Researcher: The target is a bacterial LuxR-family regulatory protein from Bacillaceae: MIVQSQIQLRLSQLEQETLMEVANGLCNKDIAKKHHTSQRTIERHLSRIFTKLHVSSRIEAVEKAKQLGLIPEHHML

The starting binder is a nanobody: EVQLVESGGGVVQPGGSLRLSCVASRISLADNAVAWYRQTPGNQRDWLATIDESGTPLYADSVKGRFTVSRDNAKNTVYLQMNSLRPEDTALYYCRDQDENYWGQGTLVTVSS

In silico complex, binder last:
């Protein structure tokens, strides 16, 4: 339980925003456009998210983040 | 420590030009997208321009055609050339490293007669 709090504190604001867009179904190109940055920057953010959450895919990242309370559990349709 | 330092701000008349610089230390900008923002009192920071790691620029519609972002990786520096300045361009201008989310302290631009 304490580990979950530290994981939540270690996601940067940019990483958390990126993860929310992934949960909303946006591809890296569209996230980059919305955040006024490059796809390479989004790929680096996702790589750090995957490392911090101990996951290896976008689907796993979203599910883990919902489980930990880092993003809302309801869908973003 | 990582620092981004903006410079080149000042007072100019409408229609004038300024070139802002953003110099980084303890972090290389060469592999990173770097953006320029500006802020007026009581408002959120507005995105203006980004230059990606390949040197490809992106601009907000409000500054497209008047502002040009560029980089000089040998000097670890990103520039914002501002032309045809208007009173509404008066603001505190920041650069931002978008990989690790570092911000500069800002440089003030005042456009008034």
């Amino acid at each position: 339980m304490i580990v979950q709090s530290q994981i939540q504190l270690r996601l940067s604001q940019l990483e958390q925003e990126t993860l929310m867009e992934v949960a909303n179904g946006l591809c890296n190109k569209d996230i980059a456009k919305k955040h006024h940055t490059s796809q390479r920057t989004i790929e680096r953010h996702l790589s750090r998210i995957f490392t911090k959450l101990h996951v290896s895919s976008r689907i796993e990242a979203v599910e883990k983040a919902k489980q930990l309370g880092l993003i809302p559990e309801h869908h973003m349709l | 420590e990582v620092q981004l330092v903006e410079s080149g701000g000042g007072v100019v008349q409408p229609g004038g030009s300024l070139r802002l610089s953003c110099v980084a230390s303890r972090i290389s900008l060469a592999d990173n997208a770097v953006a320029w923002y500006r802020q007026t009192p009581g408002n959120q920071r507005d995105w203006l321009a980004t230059i990606d790691e390949s040197g490809t620029p992106l601009y907000a519609d409000s500054v497209k055609g008047r502002f040009t972002v560029s980089r000089d990786n040998a000097k670890n520096t990103v520039y914002l050339q501002m032309n045809s300045l208007r009173p509404e361009d008066t603001a505190l201008y920041y650069c931002r490293d978008q990989d690790e989310n570092y911000w500069g302290q800002g440089t003030l631009v005042t456009v008034s007669s």

How does it sit?

Modeller: Structures and effects here all come from computational prediction, not measurement, and numbering is sequential along each chain. The binder's Trp47 and Thr50 rest against target His36, whose backbone hydrogen-bonds to Thr50 and Gln98. Binder Glu53 reaches target Ser38 and Arg40, and the backbone of binder Asp31 bonds to target Arg44. In CDR3, Asp99 forms salt bridges with target Arg44 and Arg48, Glu100 pairs with Arg48, and Asn101 lies against target Leu14.

Researcher: The first step changes the binder's alanine 33 to asparagine and aspartate 99 to tyrosine. What happens?

Modeller: The predicted effect is negative. Asn33, in CDR1, gains hydrogen bonds to target Thr37, Ser38 and Thr41, but Tyr99 merely packs against the arginines. Losing the salt bridges may outweigh the gains.

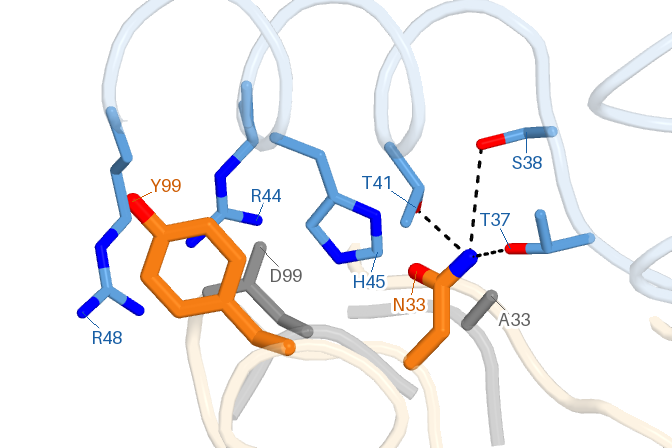
Aspartate 99 to tyrosine and alanine 33 to asparagine near target Thr41, Arg44 and Arg48, with old side chains gray, new ones orange and target residues blue. Only one of the repeated predictions is pictured each time, with dashes for its possible hydrogen bonds; the discussion ignores those that don't recur across predictions.

Researcher: What about asparagine 32 to tryptophan, aspartate 52 to threonine and aspartate 99 to proline?

Modeller: Together they have a negative predicted effect. Trp32 spreads along the target helix from Thr41 to Arg48, and Thr52 meets target Ser38. Pro99 contacts target Leu14 instead of the arginines, and proline lacks a backbone NH for hydrogen bonding. Gln98 also loses its bond, so CDR3 may be disturbed.

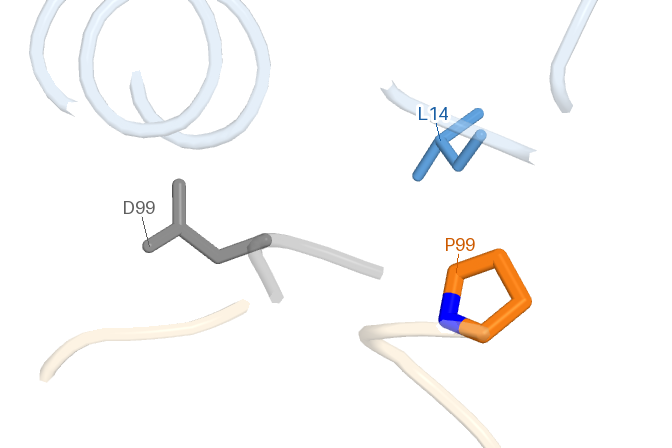
Aspartate 99 to proline beside target Leu14, with the old binder overlaid on the new pose.

Researcher: And asparagine 32 to tyrosine alone?

Modeller: The predicted effect is neutral. Tyr32 packs against target Arg44, which asparagine only grazed, and binder Glu53 gains a salt bridge there. Thr50 stops packing on target His36, perhaps offsetting this.

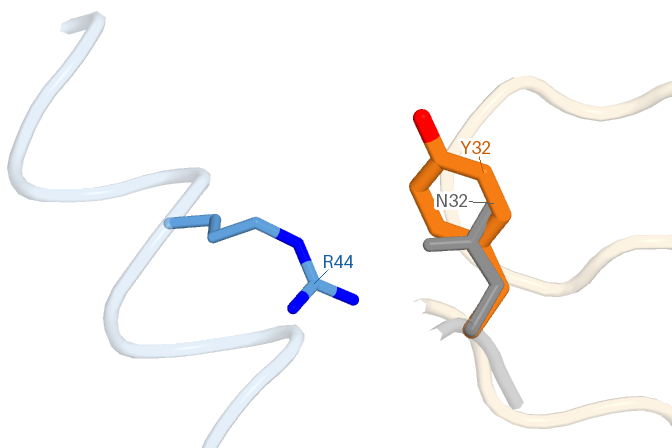
Asparagine 32 to tyrosine beside target Arg44.

Researcher: Suppose that replacement comes with arginine 96 to tyrosine and glutamate 100 to lysine?

Modeller: Again the prediction hardly moves. Tyr96, like arginine, only brushes target Leu14. Lys100 gives up the salt bridge to target Arg48, suggesting that this pairing is dispensable. The starting sequence remains the working design.

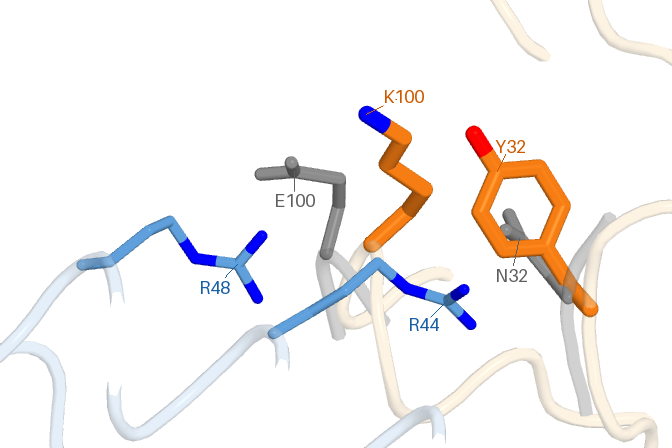
Asparagine 32 to tyrosine and glutamate 100 to lysine near target Arg44 and Arg48.

Researcher: Threonine 50 to alanine, glutamine 98 to valine and asparagine 101 to glycine?

Modeller: The predicted effect is strongly negative, with no reliable placement of the binder. Both side chains that bonded to target His36's backbone are gone, as is the one against Leu14. This step cannot separate those losses.

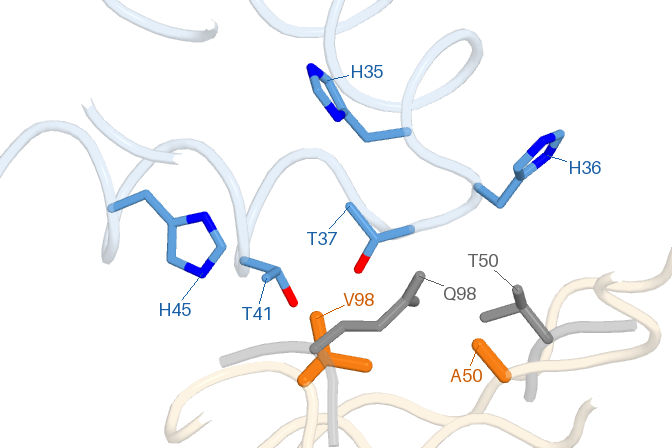
Glutamine 98 to valine and threonine 50 to alanine around target His36 and Thr37.

Researcher: How about asparagine 32 to valine, threonine 50 to methionine and aspartate 52 to proline?

Modeller: These come out neutral in the prediction. In CDR2, Met50 trades the hydrogen bond to target His36 for packing on Thr37, which may compensate. Val32 and Pro52 stay as peripheral as their predecessors.

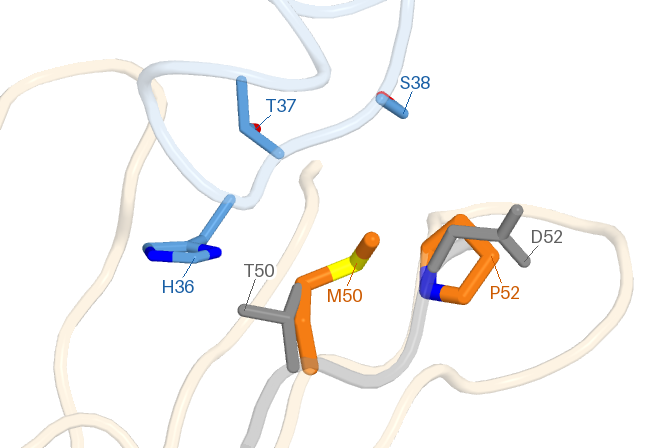
Threonine 50 to methionine and aspartate 52 to proline near target His36, Thr37 and Ser38.

Researcher: Aspartate 31 to glutamate, threonine 50 to tyrosine and aspartate 99 to glutamine?

Modeller: No appreciable effect is predicted. Glu31 keeps the backbone bond to target Arg44. Tyr50 covers the target loop from His36 to Ser38 and bonds to Thr37's backbone. Gln99 loses the salt bridges but hydrogen-bonds to Arg44, so charge there appears optional.

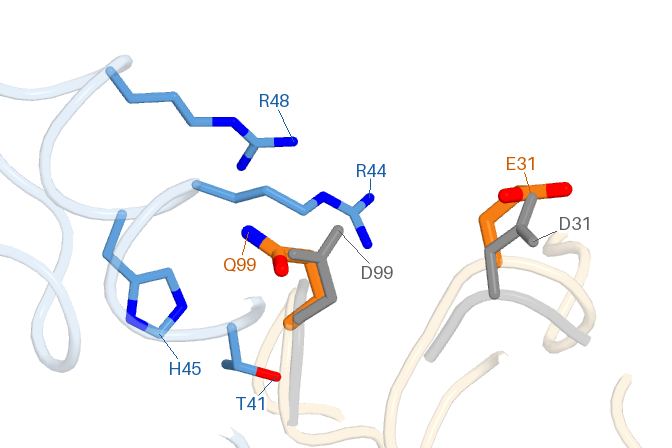
Aspartate 99 to glutamine and aspartate 31 to glutamate near target Arg44, His45 and Arg48.

Researcher: And aspartate 31 to glutamate with threonine 50 to lysine and leucine 58 to phenylalanine?

Modeller: Here the predicted effect is sharply negative, and the binder's position becomes uncertain. Glu31 was just tolerated, so suspicion falls on burying lysine's charge against target His36, or on added bulk at 58, which only skimmed target Thr37.

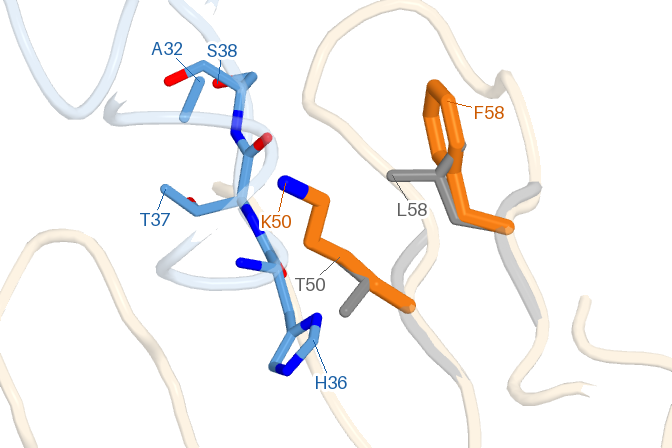
Threonine 50 to lysine and leucine 58 to phenylalanine near target His36 and Thr37, overlaid on the earlier pose.

Researcher: What does glutamine 98 to leucine do?

Modeller: Its predicted effect is positive, and it enters the working design. The hydrogen bond to target His36 gives way to light contacts with Leu14, His35, His36, Thr37 and His45. Binder Asp52 now bonds to target Ser38, and Thr50 shifts its packing to Thr37. A nonpolar side chain may let the binder settle better here.

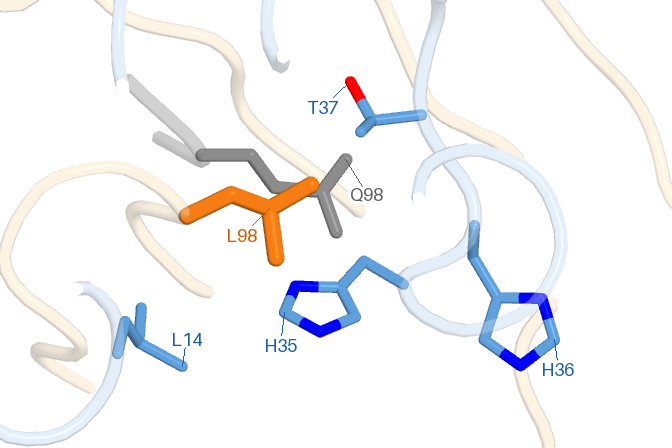
Glutamine 98 to leucine among target Leu14, His35, His36 and Thr37.

Researcher: From there, aspartate 52 to phenylalanine and threonine 56 to valine?

Modeller: A large negative effect is predicted, without a dependable pose. Phe52 cannot keep aspartate's bond to target Ser38, while Thr56 had no stable target contact. The contacts don't settle which replacement is responsible.

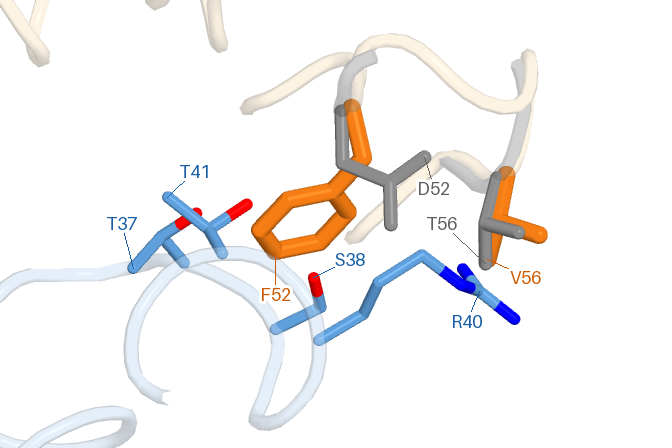
Aspartate 52 to phenylalanine and threonine 56 to valine near target Thr37 and Ser38, overlaid on the earlier pose.

Researcher: Threonine 50 to alanine by itself?

Modeller: The predicted effect is strongly negative, and no trustworthy pose emerges. Threonine bonded to target His36's backbone and packed on Thr37. Since methionine and tyrosine were tolerated in combinations, alanine is probably too small to support this loop.

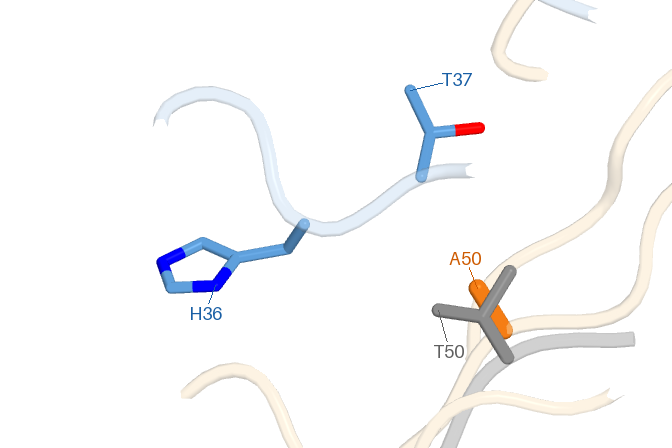
Threonine 50 to alanine beside target His36 and Thr37.

Researcher: Aspartate 52 to phenylalanine, aspartate 99 to threonine and asparagine 101 to aspartate?

Modeller: The predicted effect is positive, and all three join the working design. Asp101 packs on target Ser12 and Leu14 and bonds to the backbone of Gln13 and Leu14, which Asn101 by now only grazed. A carboxylate suits the exposed NH groups typical of a helix's start. Thr99 exchanges salt bridges for packing on target Arg44 and a backbone bond to Arg48. Phe52 lies against target Thr37 and Ser38, so it can be accommodated. No single replacement can take the credit.

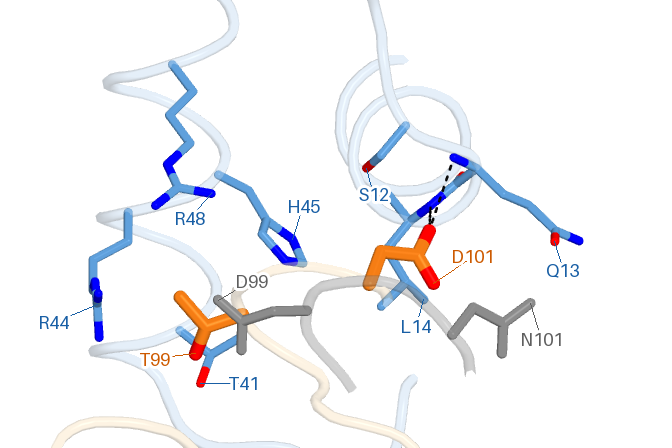
Aspartate 99 to threonine and asparagine 101 to aspartate near target Gln13, Leu14, Arg44 and Arg48.

Researcher: Alanine 33 to glycine?

Modeller: Neutral, in the prediction. Alanine's methyl only brushed target Thr37, Ser38 and Thr41. A few polar contacts disappear elsewhere, with little apparent cost. Ala33 stays.

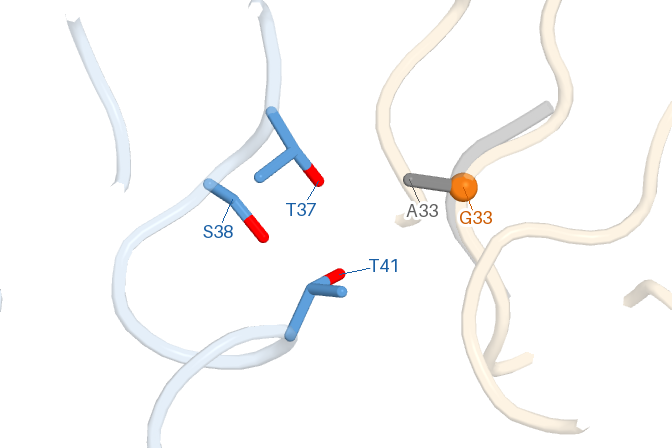
Alanine 33 to glycine near target Thr37, Ser38 and Thr41.

Researcher: Aspartate 101 to threonine?

Modeller: This replacement has a strongly negative predicted effect and leaves the pose unresolved. Uncharged and branched, threonine probably cannot reproduce aspartate's bonds to the backbone of target Gln13 and Leu14.

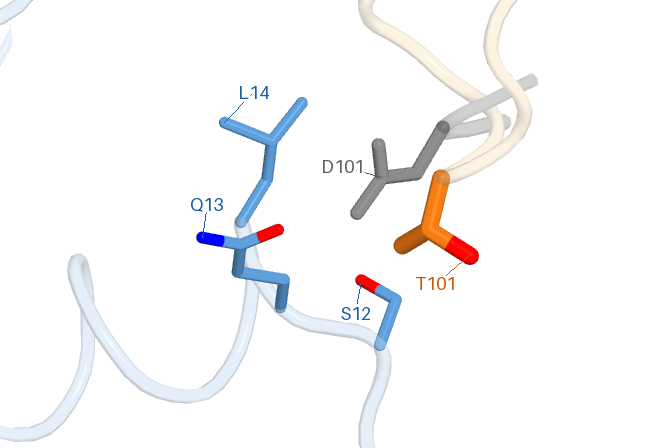
Aspartate 101 to threonine near target Ser12, Gln13 and Leu14, overlaid on the earlier pose.

Researcher: Phenylalanine 52 to lysine with glutamate 100 to tyrosine?

Modeller: The predicted effect is positive, so the working design takes both. Tyr100 replaces salt bridges to target Arg44 and Arg48 with a hydrogen bond to the first and packing on the second. Aromatic rings pair well with arginine's flat, charged end. Lys52 keeps contact with target Ser38 but leaves Thr37. Either replacement could account for the gain.

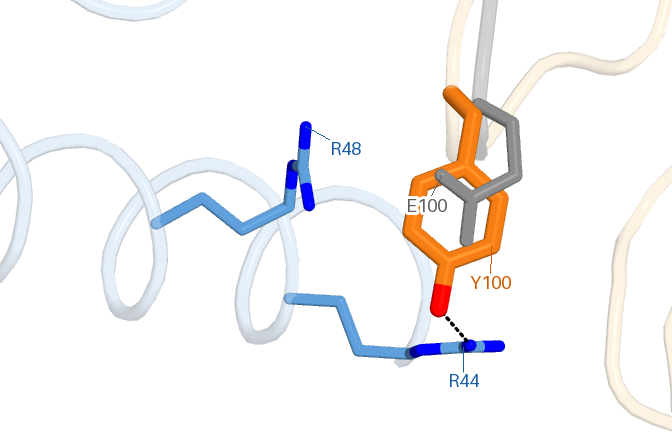
Glutamate 100 to tyrosine beside target Arg44 and Arg48.

Researcher: Leucine 58 to valine?

Modeller: The predicted effect is negligible. The shorter valine no longer reaches target His36, but binder Thr50 resumes packing there, possibly making up the difference. Leu58 stays.

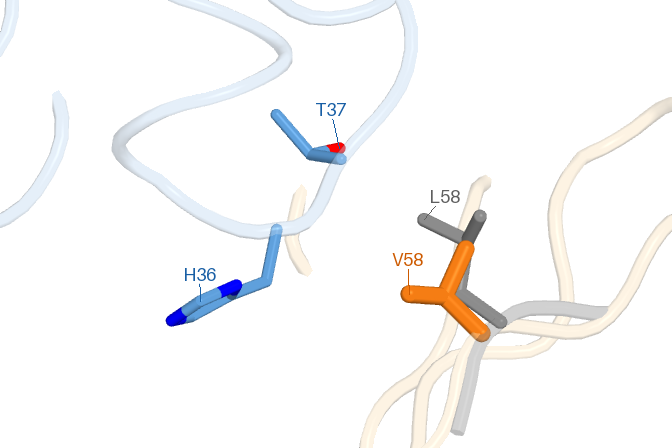
Leucine 58 to valine near target His36 and Thr37.

Researcher: Which design is best overall?

Modeller: The one carrying Lys52, Leu98, Thr99, Tyr100 and Asp101. It is predicted to be far better than the start, with a confidently modelled interface.

Its sequence is: EVQLVESGGGVVQPGGSLRLSCVASRISLADNAVAWYRQTPGNQRDWLATIKESGTPLYADSVKGRFTVSRDNAKNTVYLQMNSLRPEDTALYYCRDLTYDYWGQGTLVTVSS

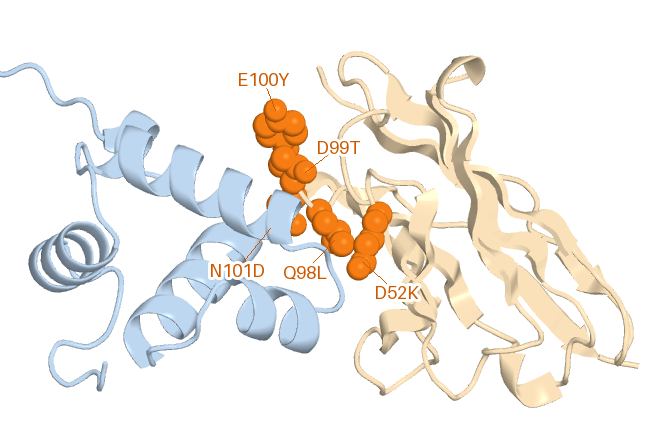
The final complex, with the target pale blue, the binder pale orange and side chains that differ from the start as orange spheres.

Researcher: What does this target want from a binder?

Modeller: The predictions favor aspartate at binder position 101, against the backbone of target Gln13 and Leu14, and nonpolar leucine at 98, near target Leu14 and His45. Position 50 needs enough side chain to engage the target's His36 loop, with threonine retained and Trp47 alongside. Target Arg44 and Arg48 need not meet acids: the best design offers them Thr99 and Tyr100, while Asp31 and Asn32 also bond to Arg44. Binder Glu53 holds target Ser38 and Thr41, and position 52 accepts varied chemistry, depending on context.

The clearest things to avoid are alanine at 50 and threonine at 101. Lysine at 50 and tyrosine or proline at 99 are also suspect, though they appear only in combinations.